Mutating a helical minibinder against a DinB family protein

The surface covered by the binder was a largely hydrophobic stretch of helices, edged with charged residues, on a DinB family protein from Bacillaceae. The starting binder had 80 residues and met it mainly with its first and third helices.

Target sequence: MIDLISEEDLNFRPVDDKKSIGELVQHLCELIGADLEIMSGASQEMMVNYYTVVECKSLVEMKSLLQKNFHELKECYFNLKENDLVVKTTSYWGLQYSKFEWLLEILVHFTHHRAQLHMLLVQKKGDINIALF

Starting binder sequence: NKKKKKRKKKMMRKIVILALMLLDKLTGIDDEEEMEEFEEMLEELEEIYSEFVREEIREGRSGDELARYYQLFMRLLRSQ

Predicted structure:
């Protein structure tokens, strides 16, 4: 899906108070890394800094951020034992998830925003051949 | 008990691997063949996850944890 987006698409904002294609792509690309930081105990202030530091200026940077974040996610979970998967961590707003639940949350969260991006791409490009699951 | 723990351990590991494979696919689906493969993996995840939840019910897992597992599952189905 992201490979179907051009630089000229990034500023498309059909509703003034909602995200553009570019903002939504940025959100998709940073989301995995954000959840990894939160799982590791990041404070609210640390997360504000995270979002500032990882802000991308191009599709190339966004794709690179996504690949980096996904690689880190795989490294985190590949070596975990089942006893580690049930260990709970608490988000800075007080929500307690095990590492197992965090991975399921990441999948659901990513899939949801991917569906949002698909709808924006259809609006901008018309009836394009993008698979929606 | 030890056999049940081993089975649950295997189910959790399979779910983790499938979730990672699904995330990998979500960035690169460009045609119907890859979409078909993705949907097959999602069906496999749903089957194993359902069995995992049934095993948690048999073990008397608390209602709060079961509700959380059910919410995650329903959100996954809605994201389709």
């Amino acid at each position: 899906m992201i490979d179907l987006i051009s630089e000229e698409d990034l500023n498309f904002r059909p509703v003034d108070d909602k995200k553009s294609i570019g903002e939504l792509v940025q959100h998709l690309c940073e989301l995995i890394g954000a959840d990894l930081e939160i799982m590791s105990g990041a404070s609210q202030e640390m997360m504000v800094n995270y979002y500032t530091v990882v802000e991308c200026k191009s599709l190339v940077e966004m794709k690179s951020l996504l690949q980096k974040n996904f690689h880190e996610l795989k490294e985190c979970y590949f070596n975990l034992k089942e006893n580690d998967l049930v260990v709970k961590t608490t988000s800075y707003w007080g929500l307690q998830y095990s590492k197992f639940e965090w991975l399921l949350e990441i999948l659901v969260h990513f899939t949801h925003h991917r569906a949002q991006l698909h709808m924006l791409l259809v609006q901008k490009k018309g009836d394009i051949n993008i698979a929606l699951f | 008990n030890k056999k049940k723990k081993k089975r649950k351990k295997k189910m959790m590991r399979k779910i983790v691997i499938l979730a990672l494979m699904l995330l990998d696919k979500l960035t690169g689906i460009d045609d119907e063949e890859e979409m078909e493969e993705f949907e097959e993996m999602l069906e496999e995840l749903e089957e194993i996850y359902s069995e995992f939840v049934r095993e948690e019910i048999r073990e008397g897992r608390s209602g709060d944890e079961l509700a959380r597992y059910y919410q995650l599952f329903m959100r996954l189905l809605r994201s389709q």

All structures were predicted, and every verdict on binding was computed from their interfaces rather than measured. In each round, a script made mutations in the best binder so far, called the template.

Round 1 introduced L22W, L45I, R68K and Y69K, and predicted affinity decreased sharply. In the template, binder L22 lay against target L107, while binder R68 formed a salt bridge with target E101, which binder Y69 also touched. The variant had no reliable pose, so the cause could not be traced.

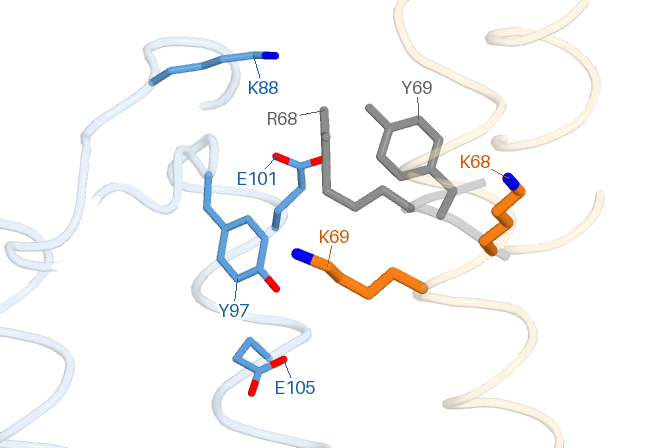
Y69K and R68K, laid onto the earlier pose near target K88, Y97 and E101, with old side chains gray, new ones orange and target residues blue. Here and below, any dashes link polar atoms that lie close in one sampled model; the text follows the consensus of the predictions, so the two can differ.

In round 2, M12Q, A19D, L20G and I29L were expected to reduce affinity greatly. Binder M12 had covered target L85 and F100, and binder A19 and L20 had both met target L103. Again no trustworthy pose emerged. Putting a charge against a leucine and removing a neighboring hydrophobic side chain plausibly spoiled this face of helix 1.

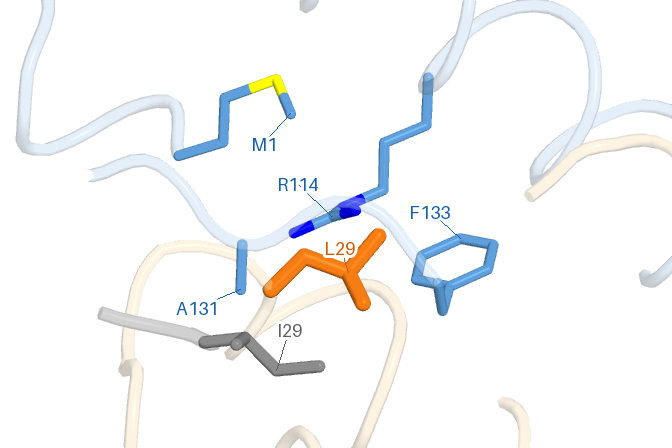
I29L, laid onto the earlier pose near target R114, A131 and F133.

Round 3 tried K9L, L76F and S79L, which were predicted to be harmless but brought no gain. Binder L9 stayed against target E82. Binder F76 only grazed target L107 and V108, where leucine had packed, and L79 lost the serine's contact with target T111. The larger side chains apparently found no snug fit, and the template stayed.

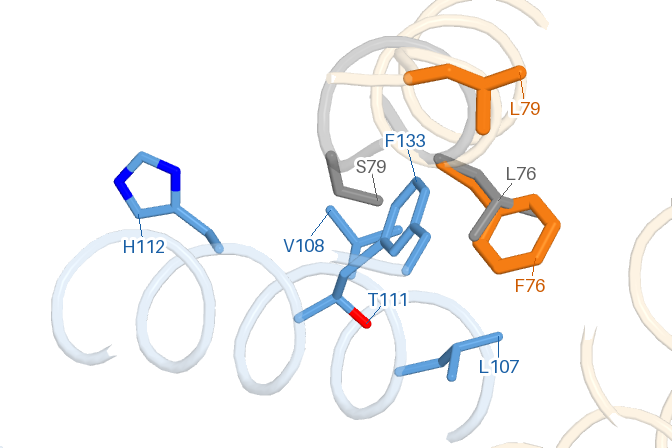
L76F and S79L near target L107, V108, T111 and F133.

V16L, L20Q and L23M followed in round 4 and were predicted to be very harmful. The original side chains had formed a hydrophobic ridge along helix 1, running from target Y77 and F100 past L103 to F70 and F110. The variant could not be placed with confidence, suggesting that the ridge tolerated this combined change of shape and polarity poorly.

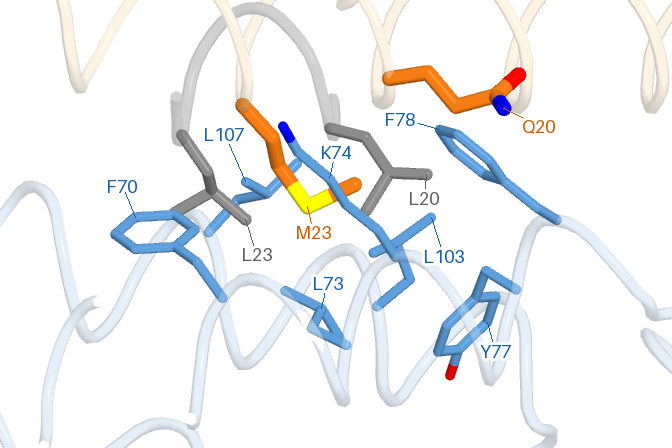
L23M and L20Q near target F70, L73, L103 and L107.

With L22M, D30N, F38R and L72Q in round 5, predicted affinity decreased. Binder N30 removed a like-charge pairing with target D3, but R38 created another with target R114 and gave up the phenylalanine's packing on target F133. Binder Q72 no longer packed against target E101, L104 and E105. The lost packing and new repulsion may have outweighed the relief.

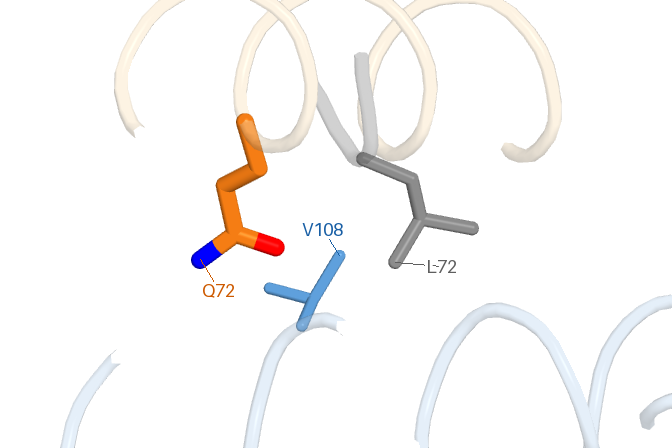
L72Q near target V108, with the old binder laid onto the new pose.

Round 6 combined M12L, R68K and L72K, leaving predicted affinity about unchanged. Binder L12 kept target F100 but lost L85, and neither lysine held a steady contact, so the salt bridge to target E101 disappeared. New packing by binder I15 and L45 on target L104 may have compensated. The starting design remained the template.

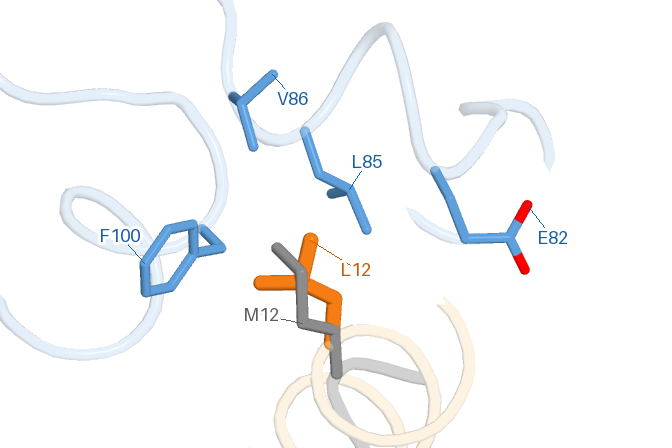
M12L near target L85, V86 and F100.

The mutations of round 7, K10R, D24Q, F38Y and S79L, were expected to enhance affinity. Binder R10 made no lasting contact, and Y38 only brushed target T111. Binder Q24 stayed on target F70, now without a charge beside the ring, and L79 offered target T111 more nonpolar surface than serine had. Either could have helped, though neither was tested alone. All four mutations entered the template.

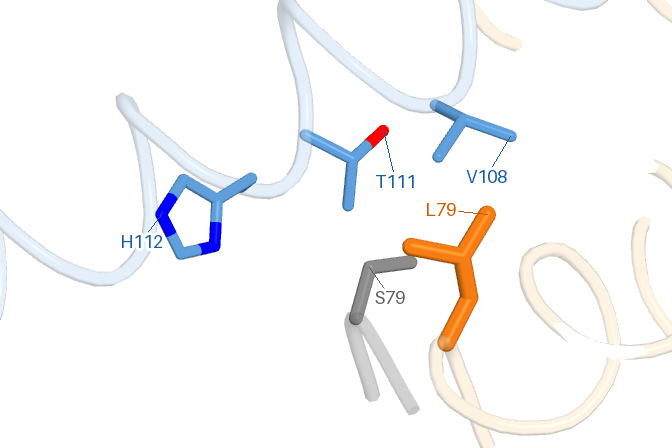
S79L near target V108, T111 and H112.

Round 8 brought T27A, L45F and L76F, and predicted affinity increased. Binder A27 kept the threonine's contacts with target L66 and F110, while nearby binder I29 gained target Q67 and F70, perhaps because alanine allowed a closer approach. Binder F45 reached target L104, and F76 settled on target L107 and T111. L76F had fitted loosely in round 3, so its fit seemed to depend on its neighbors. This variant became the template.

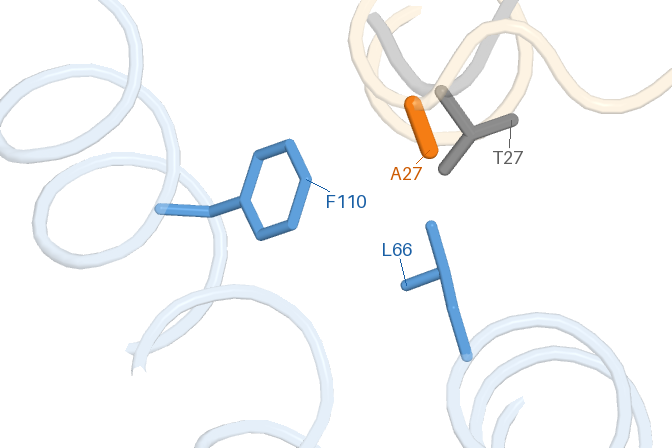
T27A near target L66 and F110.

L20I, Y38I and E39Y, in round 9, were predicted to be harmful. Binder I20 exchanged target L73 for F70, and I38 largely lost the tyrosine's hold on target F133. Binder Y39 gained a hydrogen bond to the backbone of target F133, but binder L26 left target F110. The new bond apparently did not repay the disturbed packing.

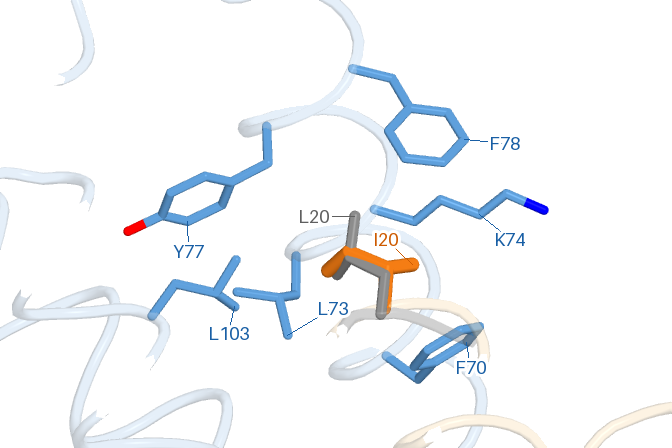
L20I near target F70, L73, K74 and L103.

Round 10 tested Q24N, E65F and L72D, a set expected to reduce affinity. Binder N24 still touched target F70, and F65 replaced a like-charge pairing with target E101 by packing on target Y97. Binder D72, however, lost the leucine's contacts with target L104 and E105. Aspartate probably suited that acidic neighborhood poorly, whereas lysine there had been tolerated in round 6.

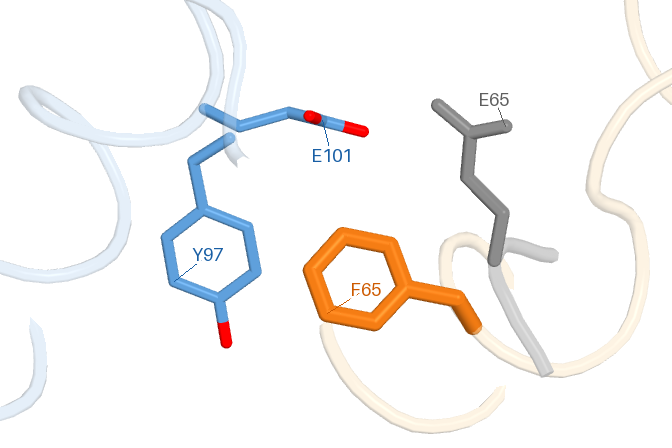
E65F near target Y97 and E101, with the old binder laid onto the new pose.

After L26I, F52K and L79N in round 11, predicted affinity decreased steeply. Binder I26 preserved contact with target F110 and the backbone hydrogen bond to target R114. But binder K52 lost target F100, N79 lost target T111 and H112, and the pose shifted, taking binder F45 and Y49 off target L104. Making these two hydrophobic anchors polar was the likeliest cause.

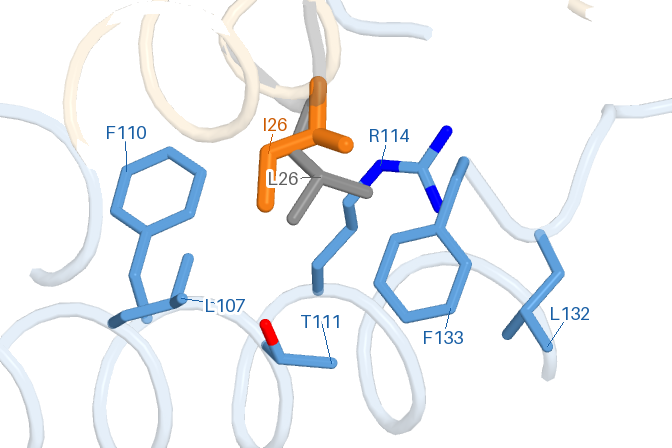
L26I near target F110, R114 and F133.

In round 12, K9H, L23Y and A27R were predicted to be harmful. Binder H9 kept a hydrogen bond to target N83, and Y23 formed one with target T111 while losing target I32. Binder R27 left target L66 and F110. The binder moved, and its L26 lost the backbone bond to target R114, suggesting that this hydrophobic patch had little room for larger, more polar groups.

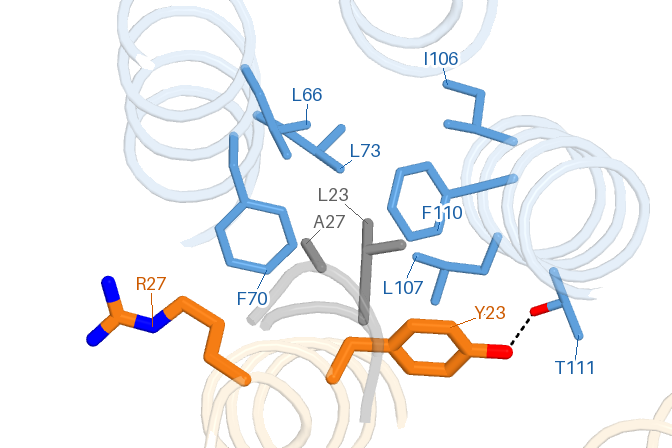
L23Y and A27R near target L66, F70, F110 and T111.

Round 13 made L23V, Q24K, R68Y and L79I, which were expected to reduce affinity substantially. The shorter binder V23 no longer reached target I32 or F110, and I79 slipped off target T111 and H112. Binder K24 retained target F70, but Y68 lost the salt bridge to target E101. Since that bridge had been dispensable in round 6, lost leucine packing seemed the better explanation.

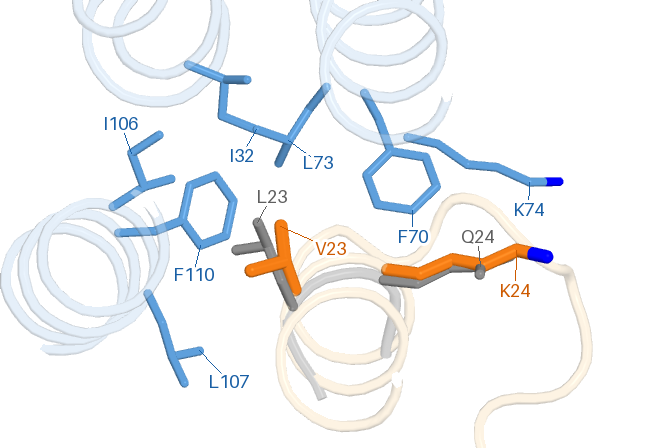
L23V and Q24K near target I32, F70, L107 and F110.

M12L, Q24F and A27L came in round 14, with a large decrease in predicted affinity. Binder L12 lost target L85, F24 stayed on target F70, and L27 added contact with that same ring. Elsewhere, binder V16, L20 and I29 lost target F100, L103 and Q67, respectively. Extra bulk around target F70 may have levered helix 1 out of place.

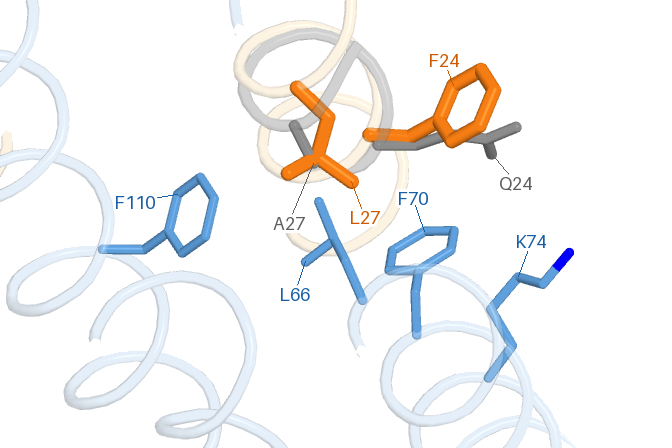
A27L and Q24F near target L66, F70 and F110.

For round 15 the mutations were K9L, V16S and M21K, and predicted affinity increased. Binder L9 packed on target E82 and N83 without the lysine's hydrogen bond, and K21 had no steady partner. Binder S16 gave up most of the valine's packing on target Y77, L85, F100 and L103, while binder R13 gained a hydrogen bond to the backbone of target L80. The smaller residue may have let the helix settle, though the contacts did not clearly explain the gain. All three were carried forward.

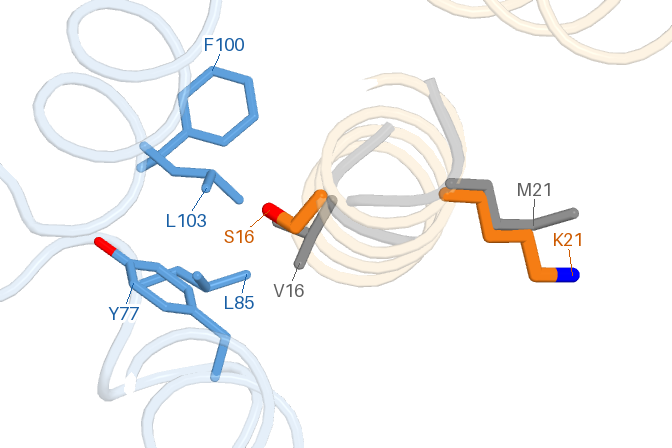
V16S and M21K, with target Y77, L85, F100 and L103.

Round 16 applied S16I, K25I and Y38M, predicted to be strongly harmful. Binder I16 restored the packing valine had made, yet binder R13 lost its bond to target L80 and binder L79 left target T111. Binder M38 kept target F133, which I25 lost. This was consistent with crowding at position 16, without isolating it.

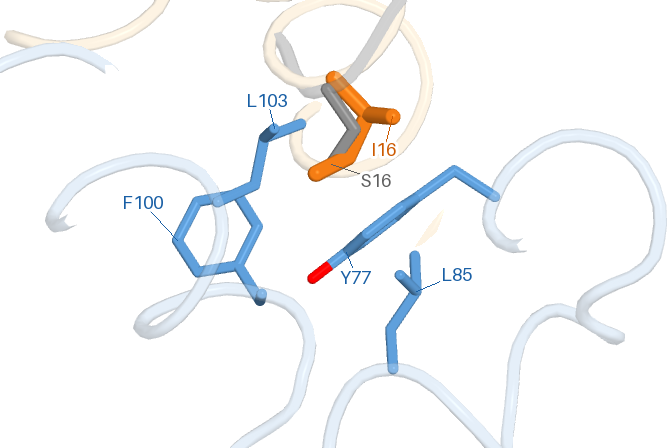
S16I near target Y77, L85, F100 and L103.

The best design was the round 15 variant, which also carried the mutations of rounds 7 and 8. Its interface was modelled with confidence, and its predicted affinity was far above that of the starting binder.

Final binder sequence: NKKKKKRKLRMMRKISILALKLLQKLAGIDDEEEMEEYEEMLEEFEEIYSEFVREEIREGRSGDELARYYQLFMRFLRLQ

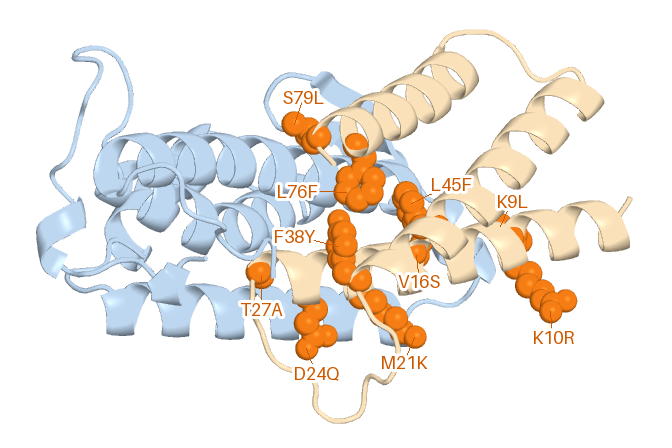
The final complex, with the target pale blue, the binder pale orange and side chains that differ from the start as orange spheres.

Although mutations were always tested in groups, the predictions favored a well-fitted hydrophobic face on helix 1: binder L20 against target L73 and L103, L23 against target F70, L107 and F110, and L26 against target F110 and R114. They favored small residues at binder positions 16, 19 and 27, neutral glutamine at 24, and R13 bonding to the target backbone at F78 and L80.

On the other helices, they favored binder F45 and Y49 on target L104, F52 on target F100, an aromatic residue at 38 near target F133, and F76 and L79 around target T111. The salt bridge from binder R68 appeared less important. The changes to avoid, by these predictions, were polar replacements for the anchors at binder positions 20, 52 and 79, beta-branched substitutes for the interface leucines, aspartate at 72, and added bulk at 16 or 27.